A surface rich in acidic side chains, with exposed aromatic rings among them, poses a chemical problem: charged groups that lose their water need new partners, while rings need nonpolar cover. Such was the site on the T6SS immunity protein Tdi1 C-terminal domain-containing protein, approached here with a nanobody. All outcomes below were predicted from computed structures of the complex, and none was measured.

Target sequence: MTRTIGIDFSFTHPVDVSDTVHTLIKGGMTPLCDGALLYLIDEDGLFNWQKTSPSTLAEVLTEMGNRRWADRTVGMSLLFPGAERDFGGDLLFHPGRTCLSYAITINAKRLPNSIFCDMGWYLQRLVPSLEPLGLSEVETQDSP

Starting nanobody: EVQLVESGGGLVQAGGSLRLSCVASGITSSLRRVAWYRQPPGNERDWVATIIHRKIKEADSVKGRFTVSRDNAKNTLYLQMNSLEPEDTATYYCWDFWRRIWGQGTLVTVSS

Structure prediction before any mutation:
């Protein structure tokens, strides 16, 4: 069985997609996944993730934030750089943009000798970046 | 082996109501990040409503008419549809954001 690990963030008003991603990058995350950007603009409701060159980051973020996608899910894989390998997962902007989810799907950082995620490590790095954007609630999940 | 199964669709006259269900099987944790989508005939799937834990958001086109709820003990997501209009005719799907799985859909037909 695969564990479900992640964090849901709620905001008092809609967040801007580009501002949010740039804030998280400034806070130490990278959008680079093996030299590429992995992103989602769910144009047709089929949730097909897309891969593109890192040089297109600004264009991708601008398009993800386009108002025509406000009722669609958009997302980007964002990782924390690690000594031997990066770790993290997928950031999803839900329709309406007042809720975000960070799915911890890649090399989840665990507590020592534990199957549980070191959730405090993630929160210490994510909350300070998101709080200025109007963060009002944080919910974590670490379950079978 | 994880599956979502929608039910409750059917033929209904404009102004009527239907309640859709989405039952999850093969999972060990509750449905936390789920949505209803609908696909009108010959069109793409459109977002209807999302539940993220306890936070609910509905598309403007259904706000005030549709209500989303969840029964965690039954691993079931509900969509209560009131004041139905012919434009609501579609196949309705539930979606799990993290597991990235769709149900097979349930058809709703609203006649004038």

Numbering runs sequentially along each chain, without an antibody scheme. Substitutions were always in the nanobody, and each variant was compared with the parent sequence, the best design up to that point.

## Variant 1

With Ile52Tyr + Arg54Val + Lys57Ala, all in CDR2, predicted affinity fell sharply. No reliable complex emerged. Ile52 had rested against the target's Asp8, His94 and Cys99, while the other two residues were peripheral, so crowding by tyrosine was one possible cause.

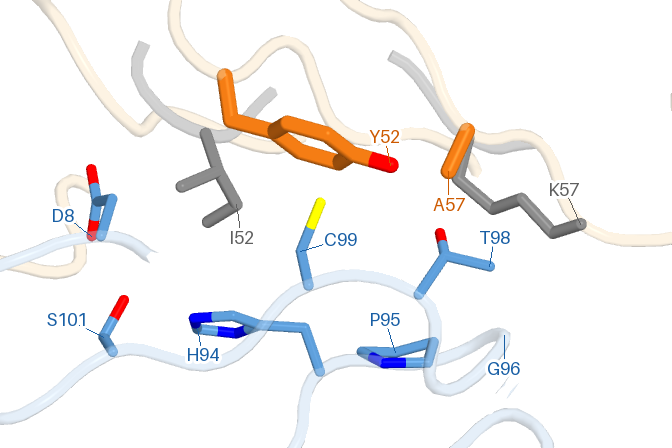
Ile52Tyr and Lys57Ala near the target's Asp8, His94, Pro95 and Cys99, with old side chains gray, new ones orange and target residues blue. The close-ups each come from a single predicted structure, whose polar contacts are dashed; only those that persist from model to model count as bonds in the text.

## Variant 2

Ile52Thr + Phe97Gly was predicted to be severely damaging, and the model could not place the nanobody with confidence. Phe97, in CDR3, had covered the target's Phe47, Thr73 and His94. Glycine removed that ring while threonine made position 52 more polar; either could have been responsible.

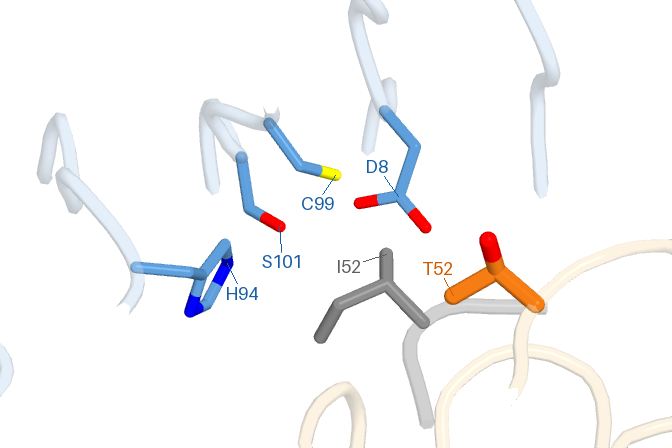
Ile52Thr beside the target's Asp8, His94 and Cys99.

## Variant 3

The predicted effect of Thr28Ile + Ile52Tyr + Arg100Asp was strongly negative, again without a dependable binding geometry. Thr28 in CDR1 had hydrogen-bonded to the target's Pro144 backbone, and Arg100 in CDR3 had paired with its Asp90. Isoleucine lacks the hydroxyl, and aspartate reversed the charge.

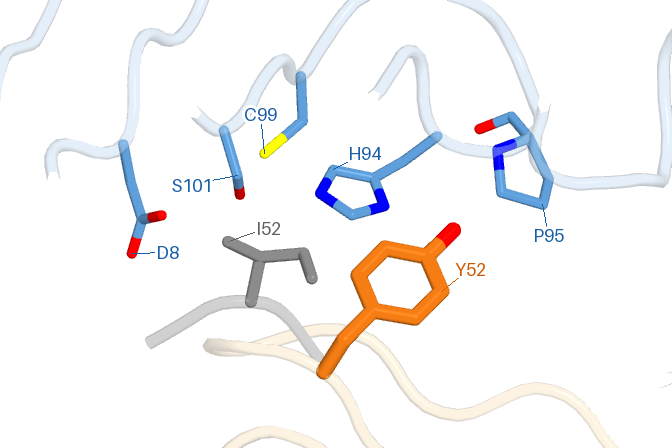
Ile52Tyr among the target's Asp8, His94, Pro95 and Cys99.

## Variant 4

Under Arg33Leu + Arg100Ser, the modelled interface deteriorated. Arg33 in CDR1 had formed a salt bridge to the target's Asp8 and a hydrogen bond to Gln141; leucine lay against His94 instead. Ser100 kept neither of arginine's partners, Asp90 and Trp49. Lost charge pairing was a plausible cost, though its source could not be isolated.

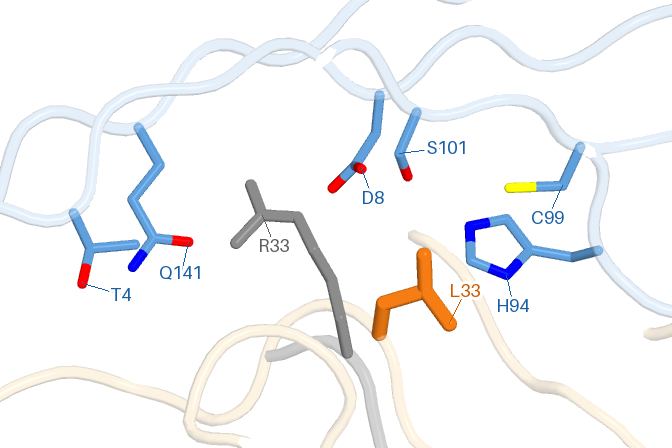
Arg33Leu near the target's Asp8, His94 and Gln141.

## Variant 5

With Ile52Val + His53Arg, predicted affinity rose. Valine retained the contacts with the target's His94 and Cys99. His53 had hydrogen-bonded to Glu139, whereas the longer, positively charged arginine formed salt bridges to both Glu137 and Glu139. That match to an acidic strand probably helped, although valine may have contributed. This became the parent sequence.

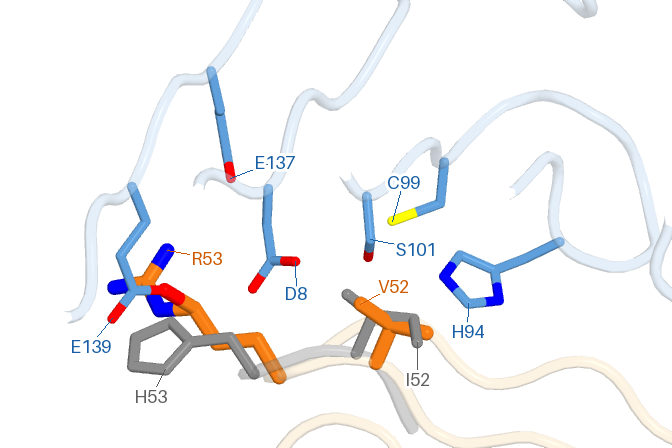
Ile52Val and His53Arg facing the target's His94, Cys99, Glu137 and Glu139.

## Variant 6

Arg32Asn + Lys57Met was predicted to be advantageous. In CDR1, position 32 exchanged a salt bridge with the target's Glu139 for a hydrogen bond to Gln141. Lys57, by then paired with Asp71, gave way to a methionine lying against His94 and Cys99, while the nanobody's Arg53 shifted from Glu137 toward Asp8. Nonpolar cover and rearranged pairing apparently outweighed the lost charges, and both substitutions were carried forward.

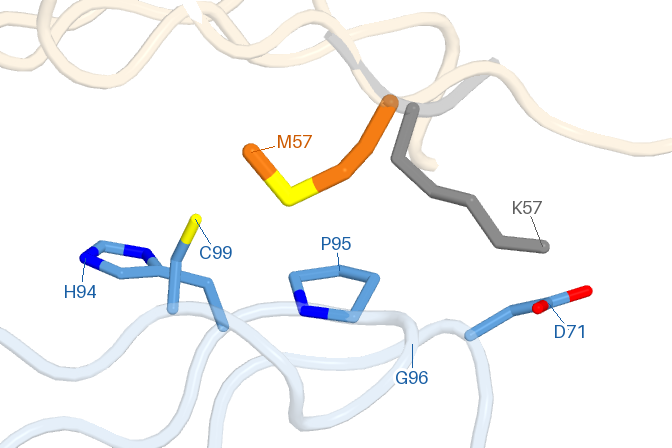
Lys57Met near the target's Asp71, His94, Pro95 and Cys99.

## Variant 7

Trp98Leu + Arg99Lys, in CDR3, was predicted to be tolerated, with essentially no change. Tryptophan had spread across the target's strands at Thr4 to Gly6 and Ser101 to Ala103; leucine reached only Thr4 and Ala103. Position 99 grazed Thr4 either way. Tryptophan's breadth therefore seemed dispensable, but the parent sequence stayed.

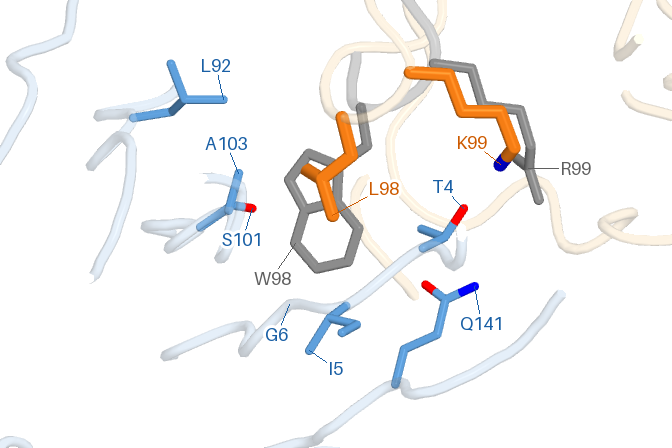
Trp98Leu and Arg99Lys near the target's Thr4, Gly6 and Ala103.

## Variant 8

For Trp95Met + Arg100Glu, the predicted effect was negative. Methionine, in CDR3, still met the target's Phe47, as tryptophan had. Glu100 hydrogen-bonded to Trp49 but put a negative charge beside Asp90, where arginine had made a salt bridge. Repulsion was a likely contributor, perhaps alongside the missing ring.

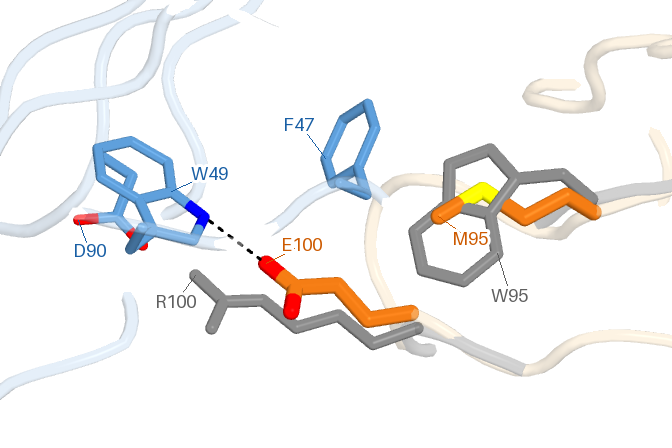
Trp95Met and Arg100Glu beside the target's Phe47, Trp49 and Asp90.

## Variant 9

Predicted affinity dropped steeply with Arg33Leu + Phe97Arg. Leu33 found no lasting partner. Arg97 took up a salt bridge to the target's Asp8, like the one Arg33 had made, but abandoned Phe47, Thr73 and Leu92. The new ion pair seemingly could not make up for uncovering that largely nonpolar patch.

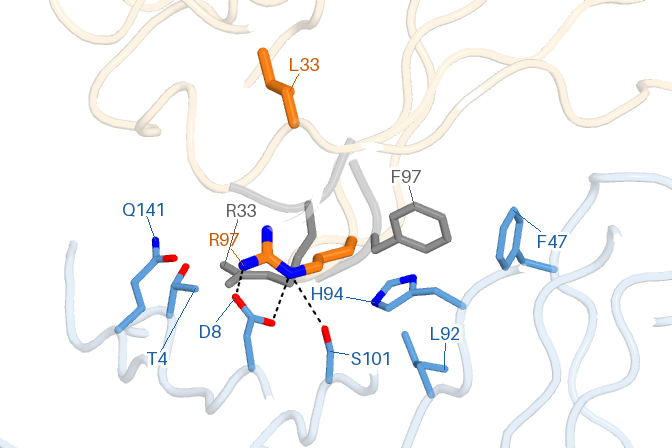
Arg33Leu and Phe97Arg near the target's Asp8, Phe47, Leu92 and His94.

## Variant 10

The modelled interface deteriorated badly with Phe97Asn + Arg100Tyr. Asparagine offered a hydrogen bond to the target's His94 in place of phenylalanine's broad packing. Tyr100 settled against Phe47 and Trp49 but gave up the Asp90 salt bridge. A ring at position 100 evidently did not offset these losses.

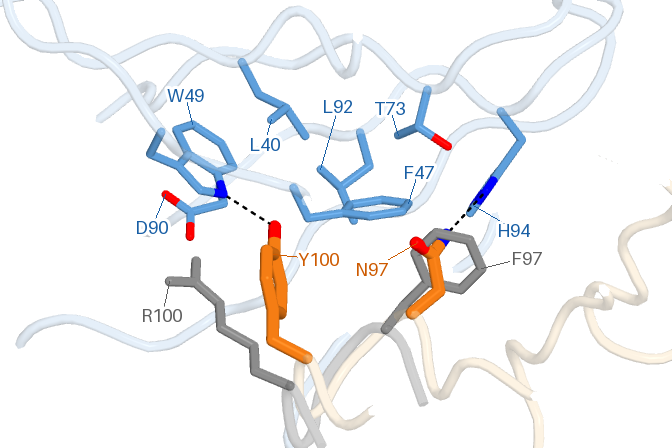
Phe97Asn and Arg100Tyr near the target's Phe47, Trp49, Asp90 and His94.

## Variant 11

Ser29Gly + Arg33Val + Trp98Tyr was predicted to be highly advantageous. Gly29 in CDR1 lost a hydrogen bond to the target's Ser143, and Val33 lost the links to Asp8 and Gln141. Tyr98, however, kept contact with Thr4, Gly6 and Ala103 while adding hydrogen bonds to Asp8 and the Ile7 backbone.

Tyrosine suits such a site, with a ring to lie on the strands and a hydroxyl for their polar groups. The smaller valine may have made room for it, so credit could not be divided. All three substitutions entered the parent sequence.

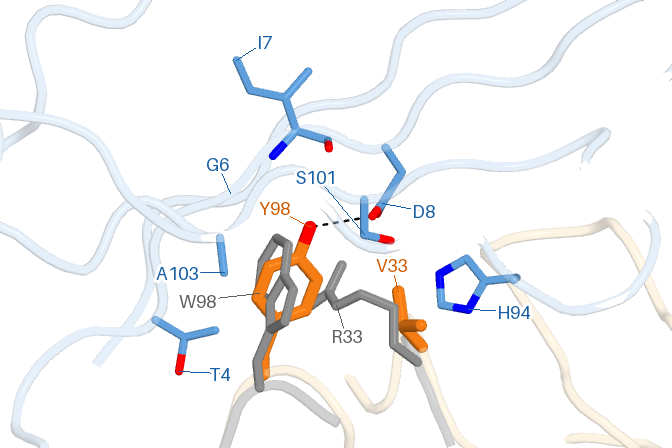
Arg33Val and Trp98Tyr beside the target's Gly6, Ile7, Asp8 and Ala103.

## Variant 12

Gly29Val + Tyr98Asp had a strongly negative predicted effect. Position 29 lost only a faint touch on the target's Ser143. Asp98 retained just Thr4, surrendering tyrosine's hydrogen bonds and other packing. A short, charged side chain was probably poor cover for this surface.

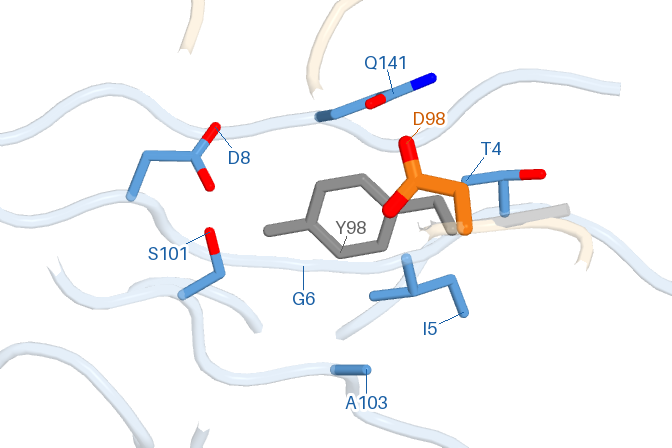
Tyr98Asp near the target's Thr4, Gly6, Asp8 and Ala103.

## Variant 13

Thr50Ile + Arg54Gly, in CDR2, left predicted affinity about level. Isoleucine sat more closely on the target's Pro95 than threonine had, while glycine forfeited salt bridges to Glu137 and Glu139. The effects may have cancelled, or both may have been small. The parent sequence was retained.

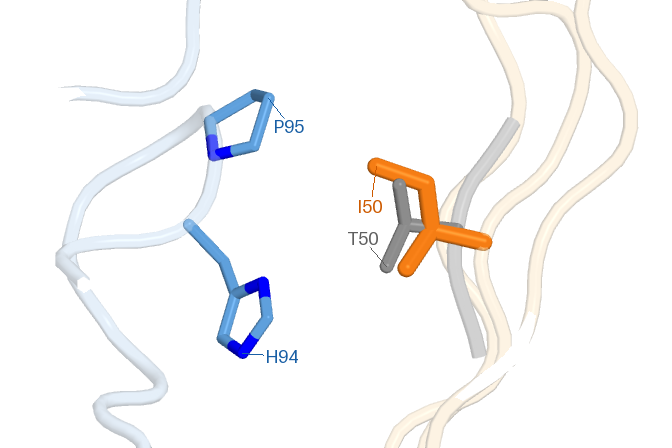
Thr50Ile beside the target's His94 and Pro95.

## Variant 14

Phe97Ser + Arg99His was predicted to be very damaging. Serine left the target's Phe47 and Thr73 and only brushed Leu92 and His94. His99 hydrogen-bonded to Thr4, which arginine had scarcely reached, and CDR1 gained bonds to Pro144. These peripheral additions appeared to be no substitute for the ring.

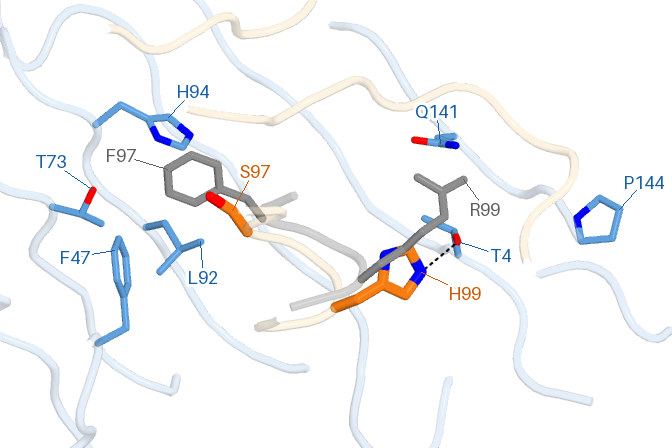
Phe97Ser and Arg99His near the target's Thr4, Phe47, Thr73 and His94.

## Variant 15

With Val52Trp + Tyr98Met, predicted affinity fell drastically, and no trustworthy arrangement was found. Tryptophan may have been too bulky for valine's place against the target's Asp8, His94 and Cys99. Methionine also lacks the hydroxyl that tyrosine had offered to Asp8 and Ile7.

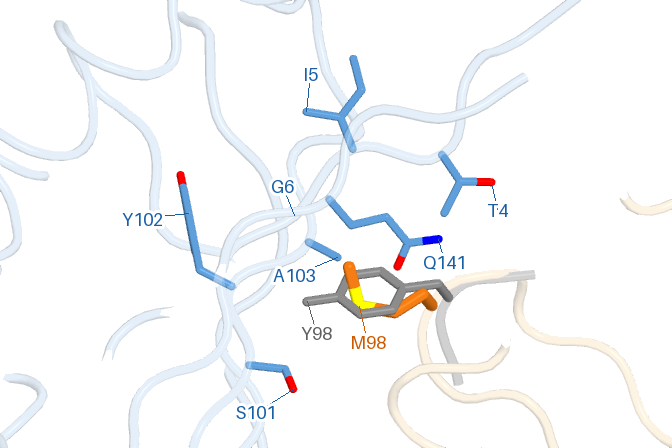
Tyr98Met near the target's Thr4, Gly6 and Ala103.

## Variant 16

Arg53Lys + Trp95Val made the modelled interface deteriorate greatly. Lysine kept the salt bridge to the target's Asp8 but exchanged arginine's backbone hydrogen bonds at Glu139 and Thr140 for a bond to Gln141. Valine still touched Phe47, yet the nanobody's framework lost its contacts with Asp44. The contacts did not reveal which substitution mattered more.

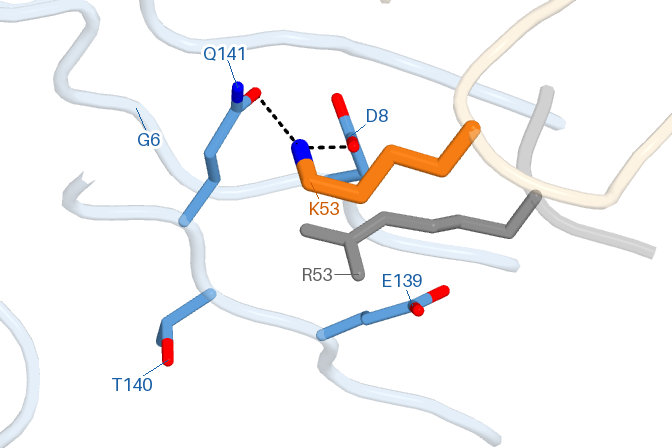
Arg53Lys near the target's Asp8, Glu139, Thr140 and Gln141.

## What the predictions favored

Variant 11 was the best design, with a confidently modelled interface and a predicted affinity far above the start. It carried Ser29Gly + Arg32Asn + Arg33Val + Ile52Val + His53Arg + Lys57Met + Trp98Tyr.

Final nanobody: EVQLVESGGGLVQAGGSLRLSCVASGITGSLNVVAWYRQPPGNERDWVATIVRRKIMEADSVKGRFTVSRDNAKNTLYLQMNSLEPEDTATYYCWDFYRRIWGQGTLVTVSS

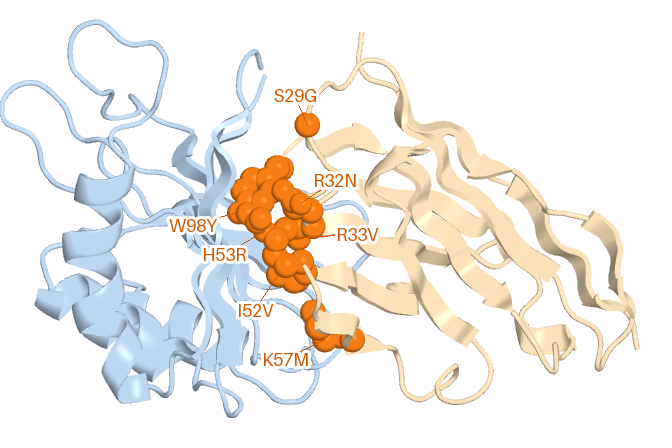
The final complex, with the target pale blue, the nanobody pale orange and side chains differing from the start as orange spheres.

Since substitutions always came in groups, these preferences are inferences. The predictions favored aromatic cover for the target's Phe47, supplied by the nanobody's Trp95 and Phe97 with framework Tyr37 and Trp102. Further framework residues held the target's Asp44 loop and Arg72. Against the target's His94 and Cys99, they favored a compact hydrophobic residue at binder position 52, with methionine at 57. At 98, leucine could stand in for tryptophan, but the best design paired tyrosine with a small residue at 33.

Positive charge was favored selectively: Arg53 addressed the target's Asp8 and the backbone around Glu139, Lys55 its Glu137, and Arg100 its Asp90, whereas the arginines at 32, 33 and 54 could be given up in suitable combinations. The predictions argued against bulky rings at 52, acids at 98 or 100, and, most consistently, trading Phe97 for a small, polar or charged residue.